Biochemist: The target is a 2Fe-2S ferredoxin-type domain-containing protein from Gammaproteobacteria.

Target sequence: MITLTFVQPDDSRREIQAPLGANLMEVAVANGVDGILADCGGNLVCGTCHVVVPEAFQALLPEQSEMERDMLECVPHPQPNTRLCCQITLQAAHDGLELRVPLAQR

Starting nanobody, numbered sequentially like the target: QVQLVESGGGLVQAGGSLRLSCVVSGSPPGNNVMGWYRQAPGKQRELVAAIGESGKTIYVDSVKGRFTISKDNAKKTVYLQMNSLKPEDTADYFCNLQLYGEDFRLVWGQGTQVTVSS

The two are predicted to dock like this:
């Protein structure tokens, strides 16, 4: 099990625990993390599971595909250092990861 | 304006220790992540350690058990304690602050050189 923190738009923090190998989007949805909508269920046809990832944590994440980069340009408020949760499979190195939930997914 | 100034680098024998400091000036937003990166000649800058707002720390595998990142909020300082240094740790070490509120941006320090001789 590893610990993850989602920082909400109001700056409140939601700490959750997840098993290794789990899909980050599925864990967020299963734990009721507000603001992670997952409209397409992880099929890279929406951006409703996007989060802002601090620069220091980017090195722990897999390289983005061109499809992920393209989808992230279409979210309501595009910004650098965003990732789609559905593209992240949890590993031990992700323990303590902090992610910001954006103001809007749509 | 937030600025970062590193210090504490130098020349040290293998097996030795150094403590790097990164002093933060200005008024950083509350939700931020601070980290230490390093860059050896001819290589890309790589993460060494980071400390989040909650105090949770992340280390690359090559430094786990040897390096410790910490914060002193009263002094606005982030430290990297480096023990059991190896020649492979030789690099320029940079402090980083990631602002991820509404004022989203990256801030880098100027770097401090660490040289570990065998």
């Amino acid at each position: 099990m590893i610990t993850l923190t989602f920082v909400q738009p109001d700056d409140s923090r939601r700490e959750i625990q997840a098993p290794l190998g789990a899909n980050l989007m599925e864990v967020a949805v299963a734990n009721g993390v507000d603001g992670i909508l997952a409209d397409c269920g992880g099929n890279l046809v929406c951006g409703t599971c996007h989060v802002v990832v601090p620069e220091a944590f980017q090195a722990l994440l897999p390289e983005q595909s061109e499809m992920e980069r393209d989808m992230l340009e279409c979210v309501p408020h595009p910004q650098p250092n965003t990732r789609l949760c559905c593209q992240i499979t949890l590993q031990a190195a992700h323990d303590g990861l902090e992610l910001r939930v954006p103001l809007a997914q749509r | 304006q937030v600025q970062l100034v590193e210090s504490g680098g130098g020349l040290v024998q293998a097996g030795g220790s150094l403590r790097l400091s990164c002093v933060v000036s200005g008024s950083p937003p509350g939700n931020n992540v601070m980290g230490w990166y390093r860059q050896a000649p001819g290589k890309q800058r790589e993460l060494v350690a980071a400390i989040g707002e909650s105090g949770k720390t992340i280390y690359v595998d090559s430094v786990k058990g040897r390096f410790t990142i910490s914060k002193d909020n009263a002094k606005k300082t982030v430290y990297l304690q480096m023990n059991s240094l190896k020649p492979e740790d030789t690099a320029d070490y940079f402090c980083n602050l990631q602002l991820y509120g509404e004022d989203f941006r990256l801030v880098w320090g100027q770097g401090t050189q660490v040289t570990v001789s065998s």

Structural biologist: All structures and shifts in binding here are predictions, not measurements.

Biochemist: Compare V33I, in the binder's CDR1, with the starting design, our template. Which binds more tightly?

Structural biologist: The template has no reliable pose, so V33's partners are unknown, but it is predicted to bind more tightly. Isoleucine adds a methylene group without settling the pose, leaving no contacts to explain the loss.

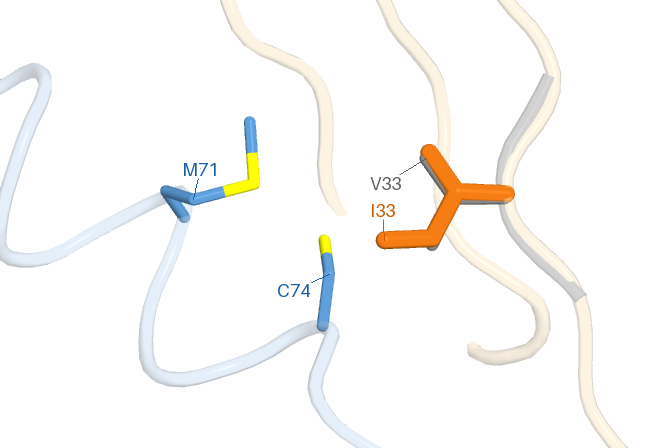
V33I near target M71 and C74, with the old binder overlaid on the new pose, the old side chain gray, the new one orange and target residues blue. Throughout, dashed lines are the polar contacts of just the one model drawn; the discussion ignores those that don't recur across predictions.

Biochemist: If N31K, also in CDR1, were the only difference from the template, would binding stay the same?

Structural biologist: N31 has no assignable contacts, and no, predicted binding decreases. A short neutral amide becomes a long cation, but the mutant's placement is too uncertain to say why that hurts.

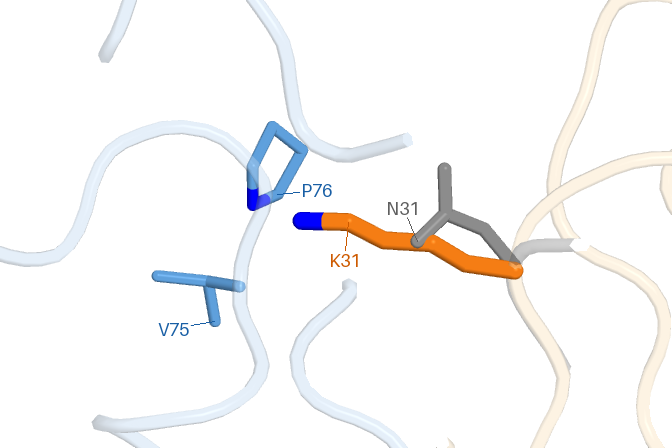
N31K near target V75 and P76, with the old binder overlaid on the new pose.

Biochemist: I'm tempted to drop E53Y, in CDR2. Would I miss a better binder?

Structural biologist: What E53 touches is unclear, but no, modelled binding is about the same. Trading its negative charge for an aromatic ring leaves the docking unresolved, and glutamate stays.

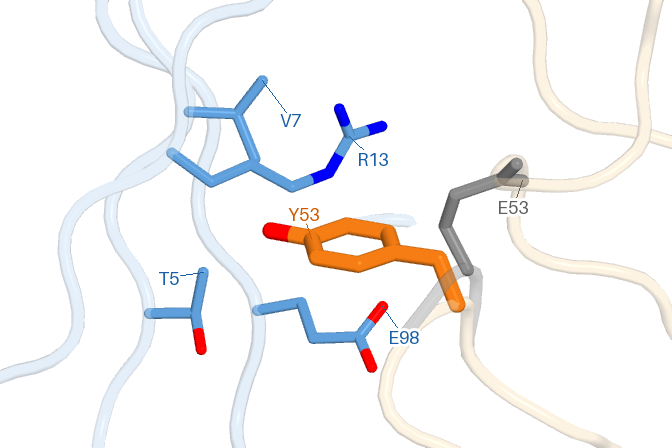
E53Y with target T5, V7, R13 and E98.

Biochemist: Pick the word for binding with Q98V, in CDR3: stronger or weaker?

Structural biologist: Q98's partners are likewise unknown, and the prediction is weaker. Valine removes the amide and shortens the side chain, but there is no dependable interface to connect that to.

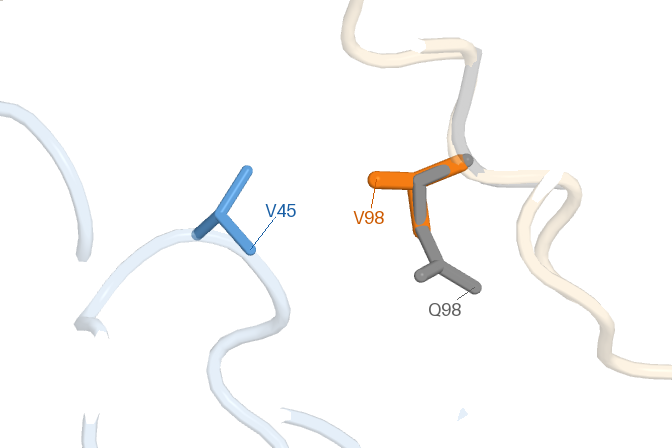
Q98V near target V45, with the old binder overlaid on the new pose.

Biochemist: Explain whether A50I, in CDR2, gains or loses affinity against the template.

Structural biologist: I can't place A50 against the target, but the mutant is expected to lose affinity. Its pose is also uncertain, so a clash from the added bulk is only a guess.

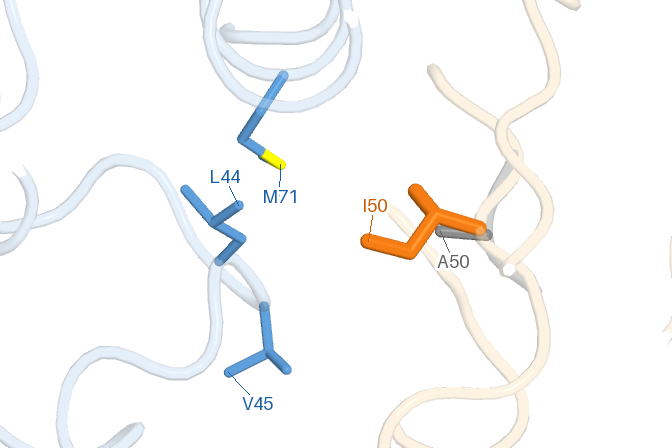
A50I near target L44, V45 and M71, with the old binder overlaid on the new pose.

Biochemist: Back at CDR3's unplaced glutamine, which binds more tightly, Q98T or the template?

Structural biologist: The template, by prediction. No trustworthy contacts emerge. Threonine and valine are both short and beta-branched, so that shape may be unwelcome here, with or without a hydroxyl.

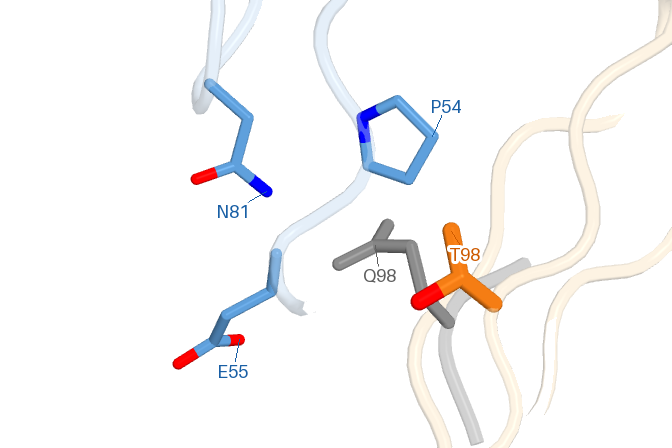
Q98T with target P54, E55 and N81.

Biochemist: With only G101L changed, in CDR3, would binding remain the same?

Structural biologist: G101 has no established partners, and yes, computed binding is about level. Replacing flexible glycine with a hydrophobic side chain yields no convincing pose, so the template stands.

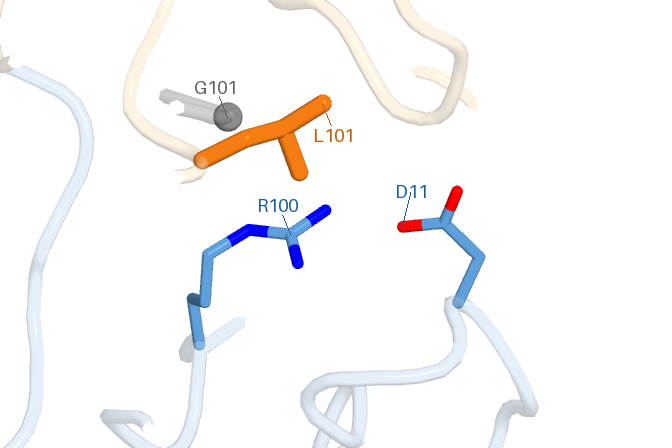
G101L with target D11 and R100.

Biochemist: A50E revisits the CDR2 alanine whose contacts are unknown. Would dropping it cost me a better binder?

Structural biologist: No, drop it; predicted binding declines. The docking remains doubtful, though losses with both charged glutamate and hydrophobic isoleucine suggest that size may matter.

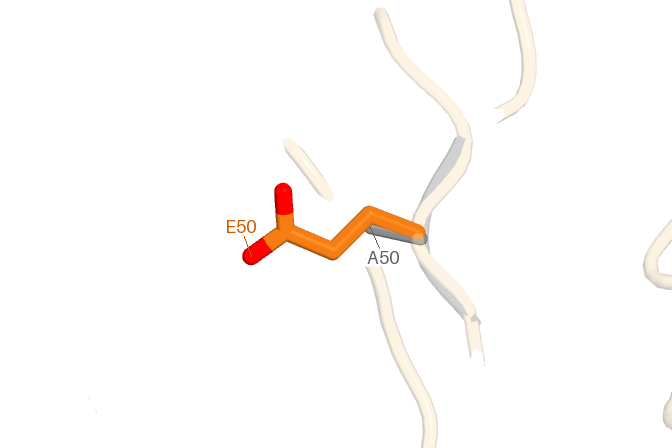
A50E, with the old binder overlaid on the new pose and no target residue near enough to draw.

Biochemist: Is binding stronger or weaker with Y100L, in CDR3?

Structural biologist: Y100 has no defined contacts, and binding is predicted to be far stronger. The binder now takes a credible pose, with L100 resting against target V7 and P54. A compact aliphatic side chain probably fits this hydrophobic patch better than a large aromatic ring. This mutant becomes the template.

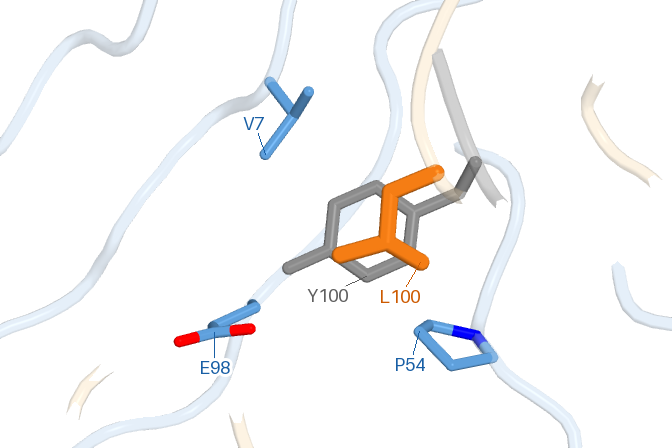
Y100L near target V7, P54 and E98, with the old binder overlaid on the new pose.

Biochemist: Does G52N, in CDR2, gain or lose affinity against that template?

Structural biologist: G52 only grazes target E98, and the change brings a large predicted gain. N52 lies against target F57 and E98 and hydrogen-bonds to the G96 backbone, while binder K56 also meets F57. Binder Y37 loses its contacts with target E55 and A56, and binder G101 its bond to target R100. Better anchoring of CDR2 seems to outweigh those losses, and G52N is carried forward.

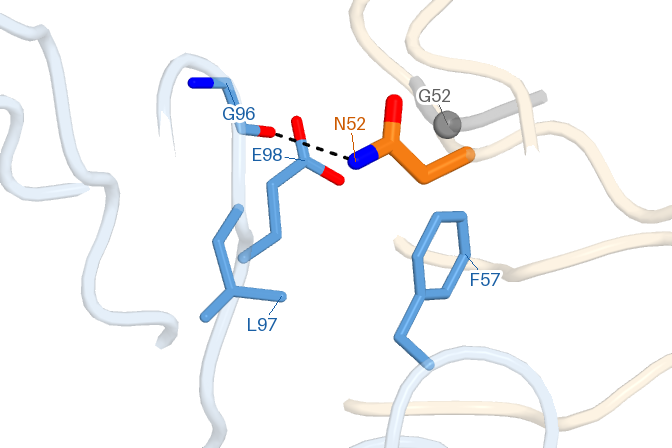
G52N with target F57, G96, L97 and E98.

Biochemist: Compare F104Y, in CDR3, with the Y100L+G52N template. Which holds the target more tightly?

Structural biologist: F104 sits against target V52 and R100, and the two designs are predicted to be equivalent. Tyrosine keeps V52, loses R100, and hydrogen-bonds to target N81 and the E55 backbone. Those bonds may merely repay the lost packing and the cost of taking a hydroxyl out of water. Phenylalanine stays.

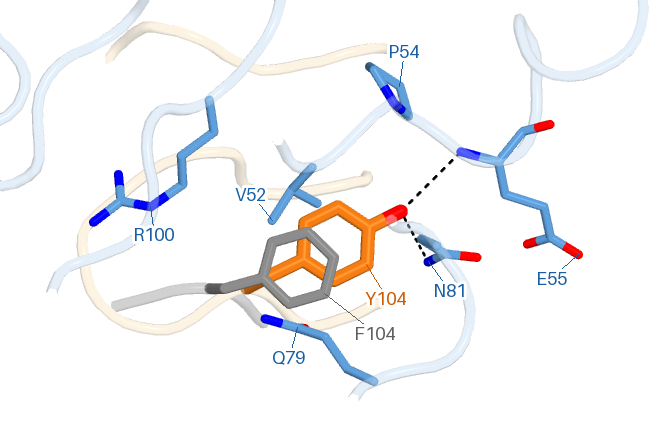
F104Y with target V52, E55, N81 and R100.

Biochemist: If E102R, in CDR3, were the sole change, would binding hold steady?

Structural biologist: E102 makes a backbone-to-backbone hydrogen bond with target P9, and no, predicted binding increases. R102 keeps that bond and adds one from its backbone to target D11, while binder G101 regains its bond to target R100. Removing a negative charge near D11 may let the loop settle closer, though no salt bridge appears. E102R joins the template.

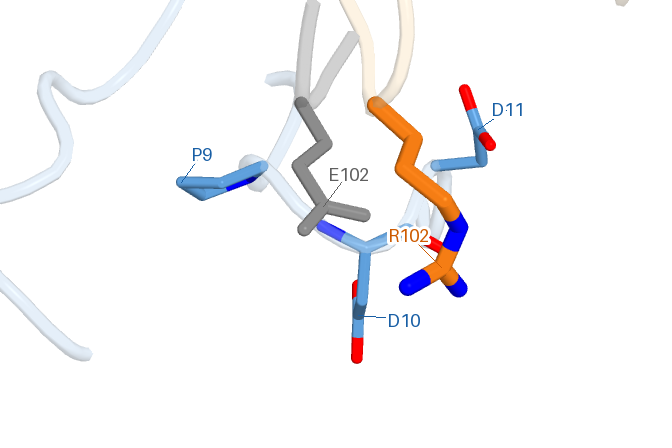
E102R with target P9, D10 and D11.

Biochemist: Suppose I leave K56Y, in CDR2, off the panel. Am I missing a better binder?

Structural biologist: K56 runs along target F57, D95, G96 and L97, hydrogen-bonding to the backbones of A93 and D95. Leave it off, since predicted binding falls sharply. The mutant no longer docks reliably. A rigid ring presumably cannot replace a flexible chain that delivers an amine to backbone carbonyls.

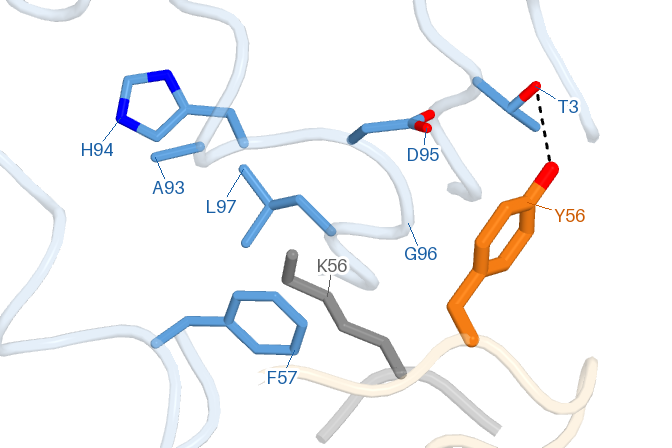
K56Y with target F57, A93, D95, G96 and L97.

Biochemist: Which word fits binding with A50M, in CDR2: stronger or weaker?

Structural biologist: In this template A50 just brushes target A56 and F57. The prediction is far weaker, and the pose becomes uncertain. As with isoleucine and glutamate on the starting design, I infer there is little room beyond a methyl group.

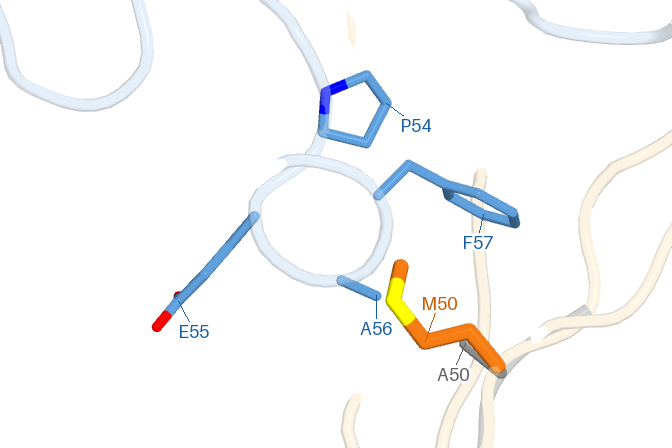
A50M near target P54, E55, A56 and F57, with the mutant overlaid on the earlier pose.

Biochemist: Explain whether L100W, in CDR3, gains or loses affinity.

Structural biologist: L100 contacts target V7 and P54, and its backbone bonds to target R100. The mutant loses a great deal of predicted affinity. W100 keeps that bond and touches target V52, P54 and R100, but leaves V7. Binder E53 picks up target R13, and binder Q98 reaches target P54 and E55. However, binder G101 and R102 lose their backbone bonds to target R100, P9 and D11. The bulky indole probably displaces the loop, consistent with tyrosine's poor showing here.

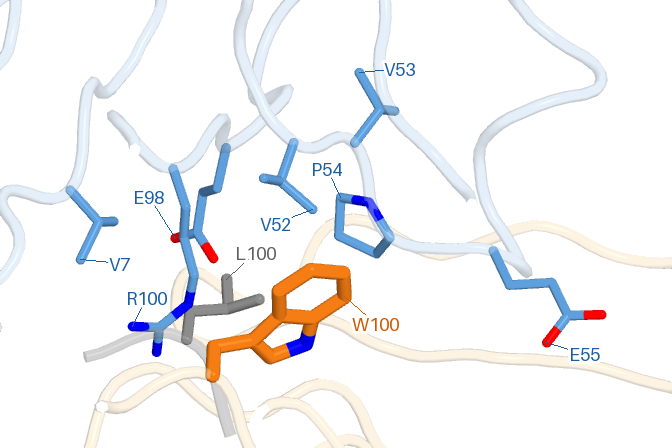
L100W with target V7, V52, P54 and R100.

Biochemist: Between K56N, in CDR2, and the template, which binds more tightly?

Structural biologist: K56 spans target F57 and the segment from A93 to L97, and the template is predicted to bind more tightly. N56 retains only the D95 backbone bond and contact with G96. Asparagine seems too short to do lysine's whole job, and a new bond from binder S54 to target R13 apparently fails to compensate.

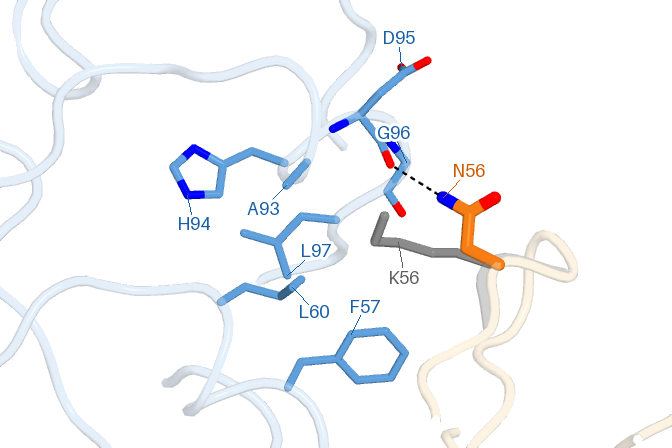
K56N with target F57, A93, D95, G96 and L97.

Biochemist: Which design comes out best overall?

Structural biologist: G52N+Y100L+E102R, which has a confidently modelled interface and is predicted to bind far better than the start.

Its sequence: QVQLVESGGGLVQAGGSLRLSCVVSGSPPGNNVMGWYRQAPGKQRELVAAINESGKTIYVDSVKGRFTISKDNAKKTVYLQMNSLKPEDTADYFCNLQLLGRDFRLVWGQGTQVTVSS

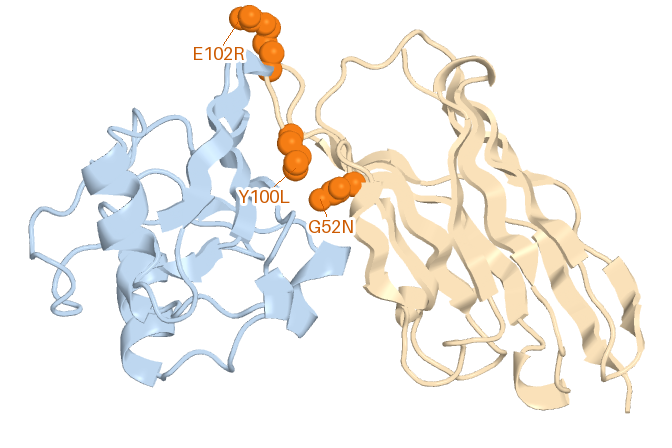
The final complex, with the target pale blue, the binder pale orange and the side chains of G52N+Y100L+E102R as orange spheres.

Biochemist: So what does this target want from a binder?

Structural biologist: The predictions favor well-fitted hydrophobic contacts bordered by hydrogen bonds, many involving backbone. In CDR3, that means leucine at 100 against target V7 and P54, arginine over glutamate at 102 near target P9 and D11, and phenylalanine or tyrosine at 104 against target V52.

In CDR2, they favor a small alanine at 50, asparagine at 52 to engage target F57, G96 and E98, and a long, flexible lysine at 56 to reach the target's A93 and D95 backbones. Binder V33 and I58 also meet target F57, binder N31 bonds to target D11 and R13, and binder E53 and S54 bond to target E98.

They disfavor large aromatics at binder position 100, extra bulk at 50, and tyrosine or asparagine at 56. N31K, V33I, Q98V and Q98T also look unfavorable, although that evidence comes from a template with no settled pose.